Client: This site mixes greasy helical surfaces with charged side chains and exposed backbone. How can a binder cover the former without stranding polar groups away from water? The target is a DUF4878 domain-containing protein from Micromonosporaceae, possibly just one domain of it.

The target sequence is: MRAMIRKAMIVMPLFVFSLAACGSNADKPETSPSSTSPTPAAAVASEAAPSPSAQAPSEEAALRQAVVAYSDAFLDAKPTVGYELFSARCKERVTLSEFTGMLTAAKQMYGKAMPIKTFEAQISGDLARVTYTYDVPALNQNKEPWVREDGKWKQDDC

The starting design, an 85-residue minibinder, is: MKIIKIGNFGFAVVELKRGKLLFPVFIATKDPKKLAKEVKKLEKLVKKLKGKSPKKIEKELEKFLEKLFKKYGKEFAAFLTVRKN

The two are predicted to dock like this:
Amino acid sequence: MRAMIRKAMIVMPLFVFSLAACGSNADKPETSPSSTSPTPAAAVASEAAPSPSAQAPSEEAALRQAVVAYSDAFLDAKPTVGYELFSARCKERVTLSEFTGMLTAAKQMYGKAMPIKTFEAQISGDLARVTYTYDVPALNQNKEPWVREDGKWKQDDC
Amino acid sequence: MKIIKIGNFGFAVVELKRGKLLFPVFIATKDPKKLAKEVKKLEKLVKKLKGKSPKKIEKELEKFLEKLFKKYGKEFAAFLTVRKN
């Protein structure tokens, strides 16, 4: 673990970063269609160990691509890109401004983007649990929840 | 106070508003219990600093960060920025 320890000595002049926040364009937010998640099987899915891997190969490839895109955006501190990969639920809990601060802090700890070394996924309908690793074990994610919304895989661990 | 978990990171922002200036302090760590404890201390400090000059506010928040790094070292990432409201 190579977290960088910095004294916060640089803060003399004021720097203004107001996001050019697209302002208050509160175009009617629509609740994502709660894609039919009938509760039922979901409770069992947490025990998905006996689930044979009957997933379609294109779904697993799409999930892998989304996870790689999120990992790259996170570690390379590209918050707008990474935020678009959040589930609707996570966007309600975390604002873009908060996510931006998180990525800035994480960059201080790790310094640069790292590629994913190993990747495994368990997919059940519109839900997935992904496990992926890095050369820095502190970044490893175990059974990270992902959800498919409007045909796209989104990170749901918030 | 809002503590957010993203992946295996805990993250919080504690912000002091002073006139047209904002003093957000960002804190991240992989230990959510230690995060909650330090956020509470920071919130108390922010309340104490309300009404102080911007220079005093910045100086005291920097002291908090220095103490945090001295106590925890590599377990925490944290920084202060100053921006217009």
């Amino acid at each position: 673990m190579r977290a960088m320890i910095r004294k916060a000595m640089i803060v003399m002049p004021l720097f203004v970063f107001s996001l050019a926040a697209c302002g208050s364009n509160a175009d009617k937010p629509e609740t994502s269609p709660s894609s039919t998640s009938p509760t039922p099987a979901a409770a069992v899915a947490s025990e998905a160990a006996p689930s044979p891997s009957a997933q379609a190969p294109s779904e697993e490839a799409a999930l892998r691509q989304a996870v790689v895109a999120y990992s790259d955006a996170f570690l390379d501190a590209k918050p707008t890109v990474g935020y678009e990969l959040f589930s609707a639920r996570c966007k309600e809990r975390v604002t873009l401004s908060e996510f931006t601060g998180m990525l800035t802090a994480a960059k201080q700890m790790y310094g640069k983007a790292m590629p994913i070394k190993t990747f495994e996924a368990q997919i059940s309908g519109d839900l997935a649990r992904v496990t992926y690793t890095y050369d820095v074990p502190a970044l490893n994610q175990n059974k990270e929840p992902w959800v498919r919304e409007d045909g796209k895989w989104k990170q749901d661990d918030c | 106070m809002k503590i957010i978990k993203i992946g295996n990171f805990g993250f919080a922002v504690v912000e002091l508003k002073r006139g047209k200036l904002l003093f957000p302090v960002f804190i991240a760590t992989k230990d959510p219990k230690k995060l909650a404890k330090e956020v509470k201390k920071l919130e108390k400090l922010v309340k104490k600093l309300k009404g102080k000059s911007p220079k005093k506010i910045e100086k005291e928040l920097e002291k908090f960060l220095e103490k945090l790094f001295k106590k925890y070292g590599k377990e925490f990432a944290a920084f202060l920025t100053v921006r217009k409201n």

Consultant: It needs to match both shape and polarity. All structures and outcomes here are computed estimates, not measurements. The starting design has no reliably predicted placement on the target.

Client: The first trial changes the binder by K to R at position 5, F to H at position 9 and F to Y at position 79. How would you characterize the impact on the bound state?

Consultant: It is predicted to be greatly stabilized. A defined complex emerges, with binder H9, on strand 2, against target F74 and Y110 and hydrogen-bonded to the latter. Binder Y79, on strand 4, covers target G101, T104 and A105, and both touches and hydrogen-bonds to target R6. Binder R5 grazes target D157 and C158. Rings with polar groups plausibly suit this mixed surface, though no single edit can take the credit. All three carry forward into the parent sequence, our best so far.

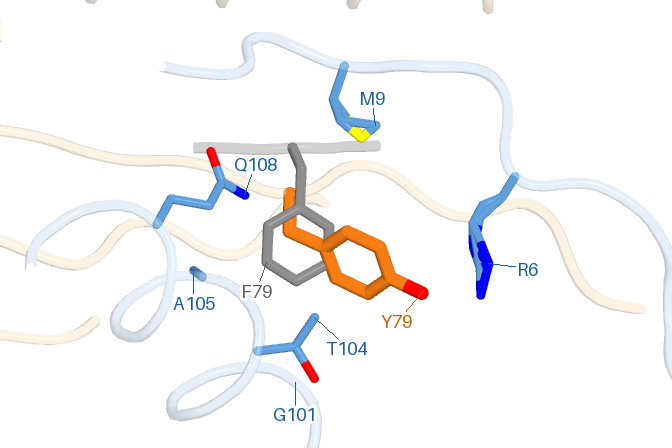
F to Y at position 79 near target R6, G101, T104 and A105, with the old side chain gray, the new one orange and target residues blue. These views use one predicted model apiece and draw its polar contacts as dashes; the text goes by what most predictions agree on, which may be fewer bonds.

Client: Assess whether R to L at position 5, N to Y at position 8 and A to S at position 77 gain or lose affinity.

Consultant: They are likely to lose a great deal. In the parent sequence, binder loop residue N8 hydrogen-bonds to target Q141 and the backbone of A138 and N140. Y8 reaches instead toward target Y70, F74 and Y134 in a shifted complex, and binder H9 loses target Y110. Binder L5 makes only glancing contacts, while S77 keeps target M109 but loses Q108. The new aromatic contacts may not repay the lost hydrogen bonds.

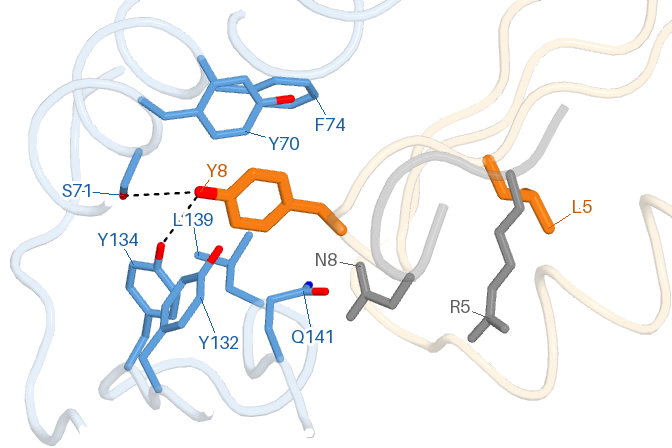
N to Y at position 8 and R to L at position 5, with target Y70, F74, Y134 and Q141.

Client: Is Y to D at position 79 an upgrade over the parent sequence?

Consultant: No, it's a large predicted downgrade. The binder's ring lies across target G101, T104 and A105, and with aspartate no dependable complex forms in the model. A short, charged side chain probably covers that helix poorly and is costly to pull out of water.

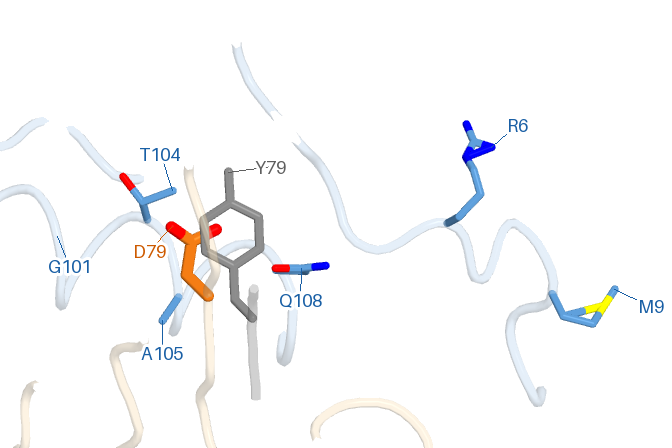
Y to D at position 79, with target R6, G101, T104 and A105.

Client: What does F to Y at position 26 do to the bound state?

Consultant: It is predicted to stabilize it. Both rings, on the binder's third strand, rest against target E98, G101 and M102, where glycine leaves room for a flat side chain. The hydroxyl shows no new hydrogen bond, so the contacts don't explain the gain. Y26 joins the parent sequence.

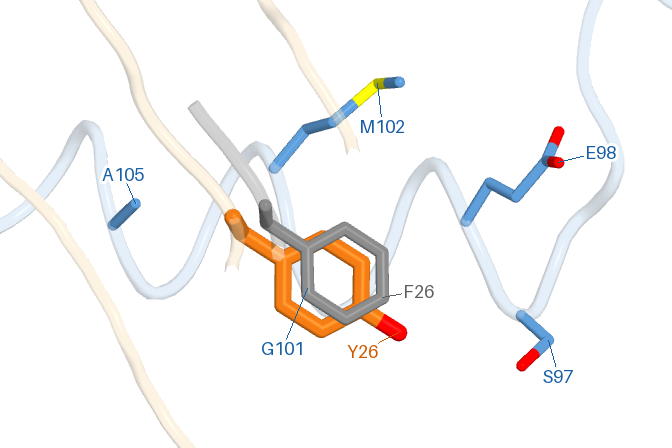
F to Y at position 26, with target E98, G101 and M102.

Client: Would K to R at position 2 with A to Q at position 77 gain or lose affinity?

Consultant: A heavy loss is expected, and the binder's placement becomes uncertain. Binder K2 forms a salt bridge with target E98 and a hydrogen bond to the backbone of R93, while binder A77 sits against target M109. Arginine keeps the charge but alters the geometry, and glutamine needs more room. Either could be responsible.

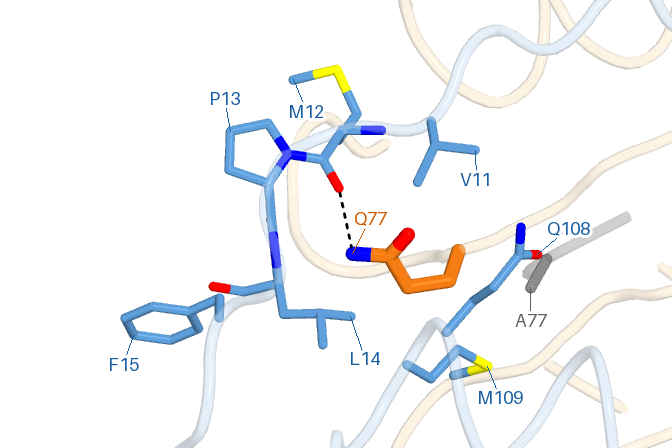
A to Q at position 77, with target Q108 and M109.

Client: Are I to W at position 6, Y to S at position 26 and K to Y at position 74 an upgrade?

Consultant: No, they're a steep predicted downgrade. Binder I6 nestles against target F86 and F99, but W6 lies by target Y70, F74 and L75 and hydrogen-bonds to E144 in a rearranged complex. Binder S26 trades the ring's contacts for a hydrogen bond to the target's G101 backbone, and binder position 74 stays peripheral. The binder's R5 and G7 both lose target D157. Extra bulk at 6 and too little at 26 may spoil the fit.

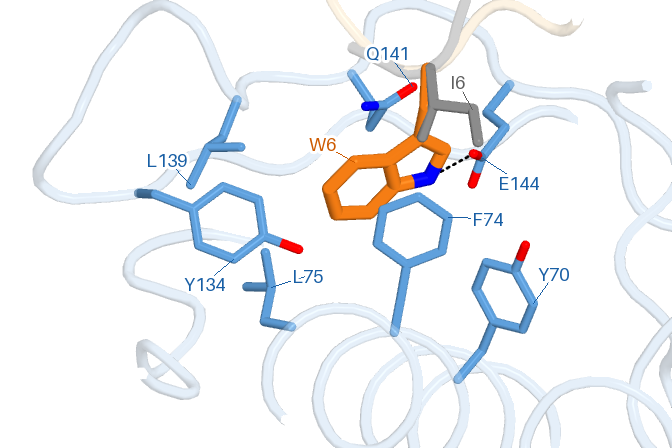
I to W at position 6, with the old binder laid onto the new pose, near target Y70, F74, L75 and E144.

Client: How does the bound state respond to Y to W at position 26 and K to R at position 70?

Consultant: It is strongly destabilized in the prediction, leaving no trustworthy arrangement. Binder K70, on helix 2, has no lasting target contact, so suspicion falls on tryptophan being too large beside target E98, G101 and M102. The pair cannot prove that.

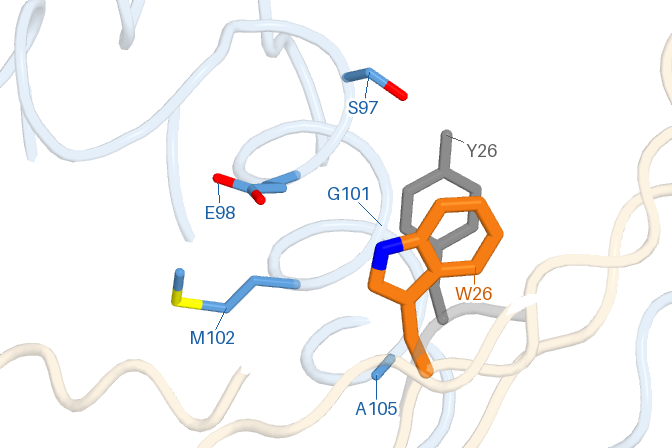
Y to W at position 26, with target E98, G101 and M102.

Client: Assess the affinity with Y to K at position 26, E to I at position 58 and E to A at position 75.

Consultant: It is likely to fall sharply, and the model cannot settle the complex. Binder E58 touches target A8, and binder E75 only skims target M109. Lysine at 26 swaps a flat ring for a flexible, charged chain near target M102, a plausible but unisolated cause.

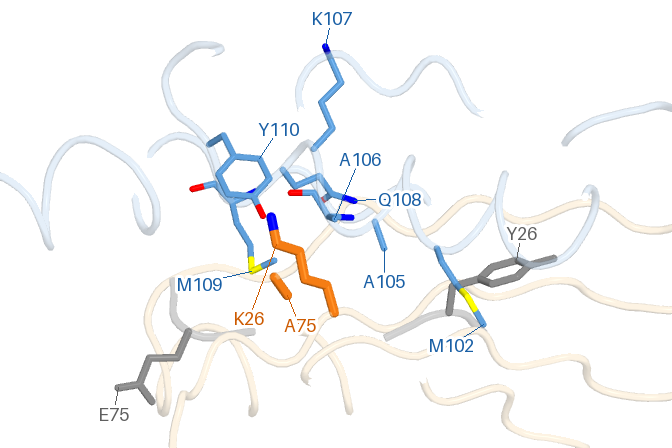
Y to K at position 26 and E to A at position 75, laid onto the earlier design's pose, with target M102, A105 and M109.

Client: Do R to Q at position 5, F to Y at position 11 and E to D at position 58 improve on the parent sequence?

Consultant: No, they're a predicted downgrade. Binder R5 has a salt bridge to target D157 in this parent sequence, which neutral glutamine cannot keep. Binder Y11 retains target F74 and M102 but loses A106, and binder I6 leaves target F86 and F99. Binder D58 trades target A8 for a salt bridge with K7, but the gains apparently fall short of the losses.

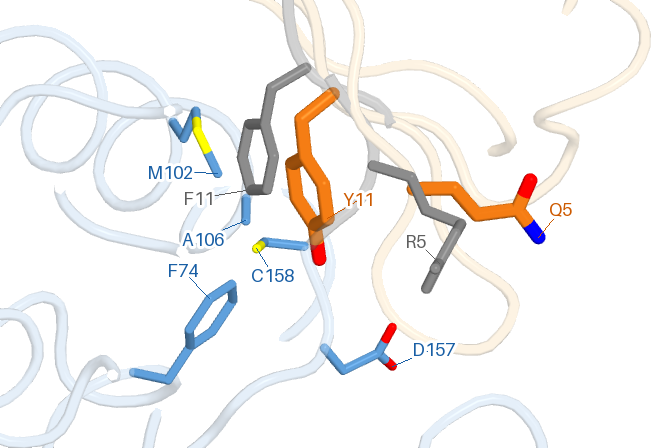
F to Y at position 11 and R to Q at position 5, with target F74, M102, A106 and D157.

Client: How would you describe the bound state after K to Q at position 2, E to P at position 75 and V to A at position 82?

Consultant: It is predicted to be badly destabilized, with no clear docking position. Glutamine removes the charge that pairs binder position 2 with target E98. Binder E75 and V82 make only marginal contacts, although proline could also distort its loop.

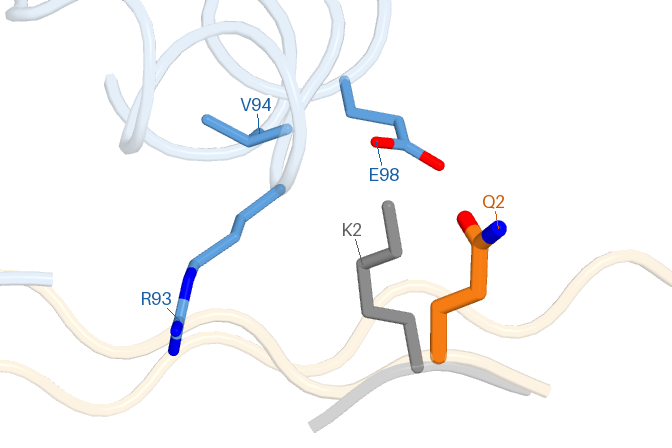
K to Q at position 2, laid onto the earlier design's pose, with target R93, V94 and E98.

Client: Is Y to L at position 26 likely to gain or lose affinity?

Consultant: It is likely to lose a lot, and the modelled placement becomes unreliable. This edit stands alone, so hydrophobicity appears insufficient here. Branched leucine probably cannot lie over target E98, G101 and M102 as phenylalanine and tyrosine do.

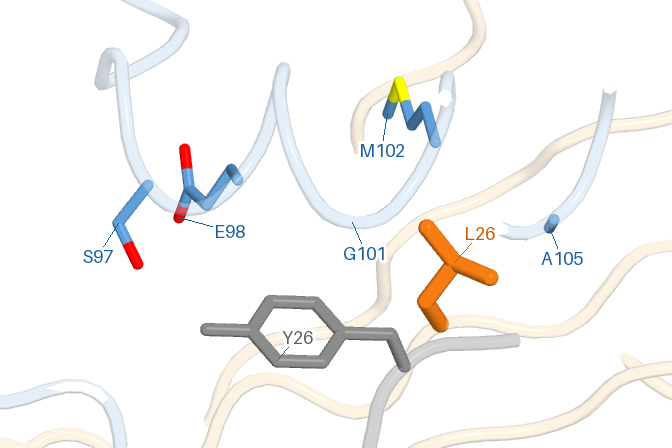
Y to L at position 26, with target E98, G101 and M102.

Client: Is the combination of N to Q at position 8, H to Y at position 9 and L to A at position 80 an upgrade?

Consultant: No, it's a major predicted downgrade, without a credible complex. Binder N8 hydrogen-bonds to target Q141 and the backbone from A138 to N140, a network that longer glutamine may overshoot. Tyrosine may crowd binder H9's place beside target F74 and Y110, and alanine shortens binder L80, which touches target A8. Their shares cannot be separated.

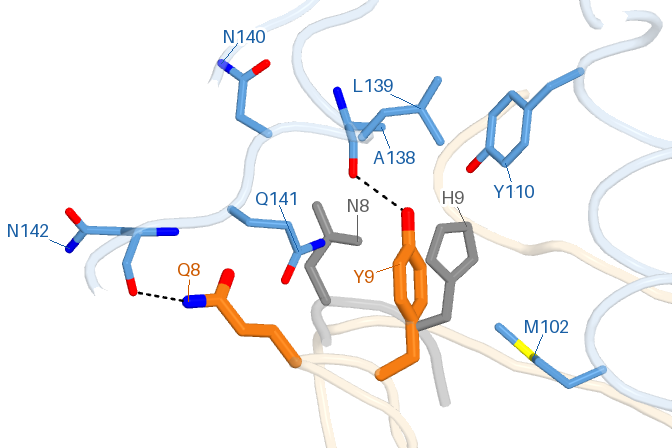
N to Q at position 8 and H to Y at position 9, with target Y110, A138, L139, N140 and Q141.

Client: What is the impact of G to F at position 7 and E to D at position 58 on the bound state?

Consultant: It is predicted to be much less stable, with no well-defined placement. Binder G7 hydrogen-bonds to target D157, backbone to backbone, and a bulky ring could obstruct that approach or strain the loop. D58 is compatible with a modelled complex in an earlier trial, making position 7 the likelier cause.

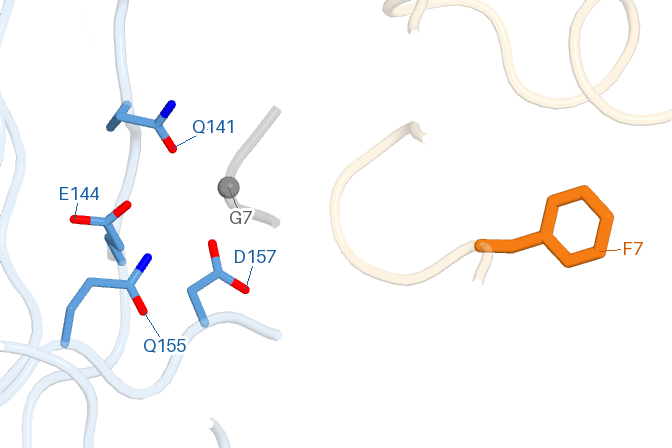
G to F at position 7, laid onto the earlier design's pose, with target Q141, E144, Q155 and D157.

Client: Assess whether F to K at position 69 gains or loses affinity.

Consultant: Likely neither; predicted affinity roughly holds. Neither side chain on the binder's second helix keeps a persistent target contact, which may explain the tolerance. The binder shifts, bringing its K30 to target A138 and its A77 to target Q108, without clear benefit. The parent sequence keeps F69.

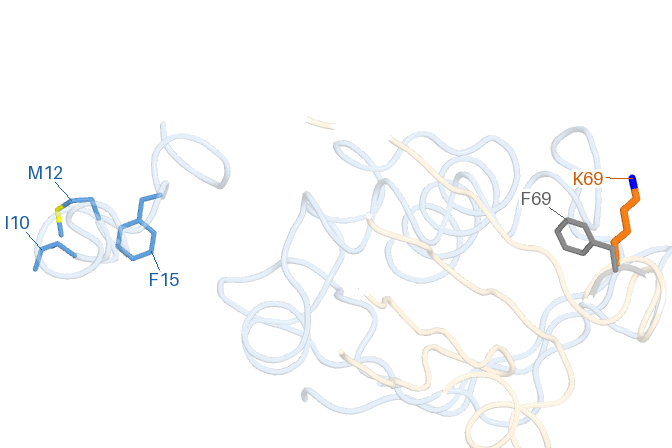
F to K at position 69, with target I10, M12 and F15.

Client: Is F to Y at position 11 with K to E at position 74 an upgrade?

Consultant: No, it's a severe predicted downgrade, and the binder's position becomes doubtful. Binder F11 sits among target F74, M102 and A106, a nonpolar patch where a hydroxyl may find no partner. Both trials containing Y11 fare worse, but neither isolates it. The charge reversal at binder position 74, which just brushes target M109, could contribute.

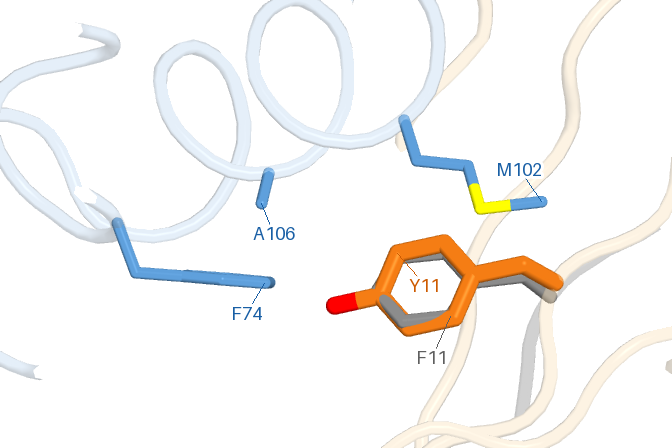
F to Y at position 11, with target F74, M102 and A106.

Client: How would you characterize the bound state with K to L at position 30 and L to A at position 65?

Consultant: It is predicted to be stabilized. Binder loop residue K30 lies against target M109 and Y110, whereas L30 meets target L139, a natural hydrophobic pairing. Binder position 65 goes from no regular contact to grazing target M4. The complex shifts, bringing binder F69 against target M4 and binder A77 against target Q108. Either edit could drive this, and both enter the parent sequence.

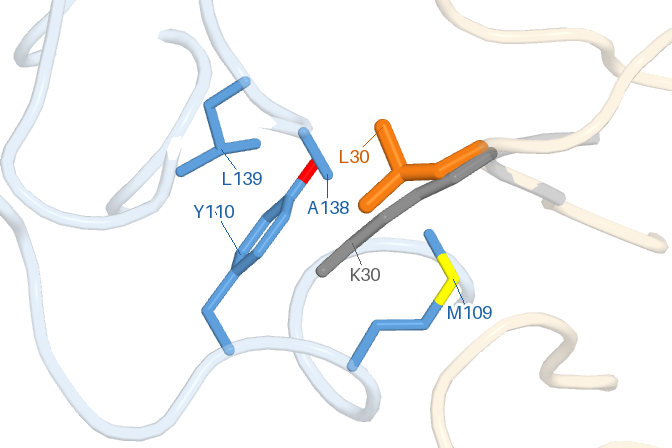
K to L at position 30, with target M109, Y110, A138 and L139.

Client: Would K to A at position 2, E to D at position 62 and Y to W at position 79 gain or lose affinity?

Consultant: They are likely to lose substantially, leaving the complex unresolved. Alanine cannot keep binder K2's salt bridge to target E98, and tryptophan may overfill binder Y79's seat on target G101, T104 and A105. Binder E62 hardly reaches target R2, so it seems a less likely culprit.

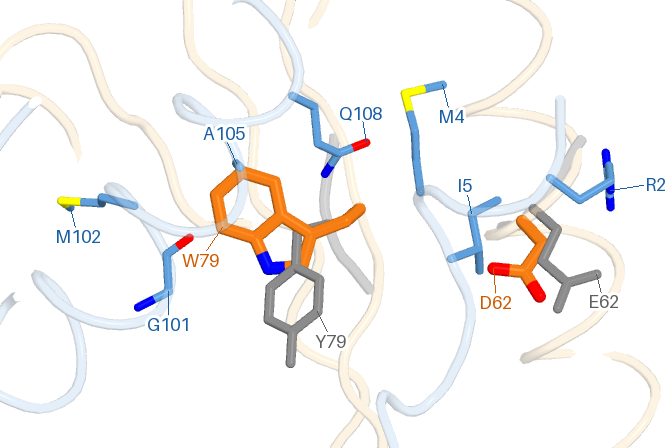
Y to W at position 79 and E to D at position 62, laid onto the earlier design's pose, with target R2, G101, A105 and Q108.

Client: Which design is best overall, and what does this target want?

Consultant: The best carries R5, H9, Y26, L30, A65 and Y79. It is predicted to bind far better than the start, with a confidently modelled interface.

Its sequence is: MKIIRIGNHGFAVVELKRGKLLFPVYIATLDPKKLAKEVKKLEKLVKKLKGKSPKKIEKELEKFAEKLFKKYGKEFAAYLTVRKN

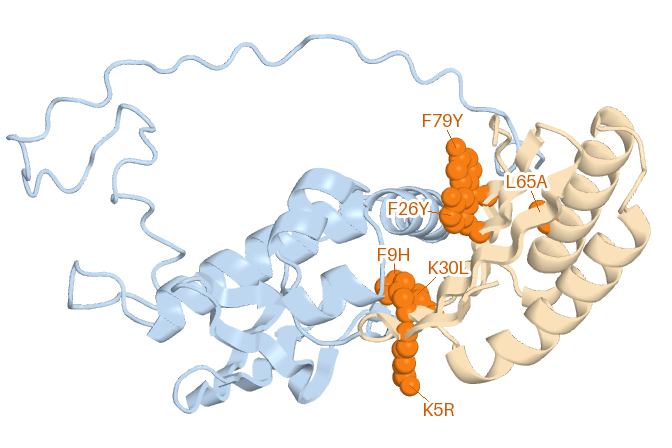
The whole final complex, with the target pale blue, the binder pale orange and side chains that differ from the start as orange spheres.

Consultant: The predictions favor flat rings along the target's helix: binder Y26 over E98, G101 and M102, and binder Y79 over G101, T104 and A105. These positions have the clearest support from single edits.

They also favor a nonpolar center, with binder I4 against target M102, binder I6 against target F86 and F99, and binder F11 against target F74, M102 and A106. Binder L30 meets target L139, while the binder's small A28 and A77 fit beside target A105 and Q108, respectively.

Around that center, they favor precise polar partners: binder K2 for target E98, binder G7 for the D157 backbone, binder N8 for the target's A138 to Q141 stretch, and binder H9 for target Y110.

They argue against leucine at binder position 26 and aspartate at 79. More tentatively, since those edits come in groups, they discourage replacing the binder's K2 or N8, adding bulk at 6, 7 or 77, adding a hydroxyl at 11, and using tryptophan at 26 or 79.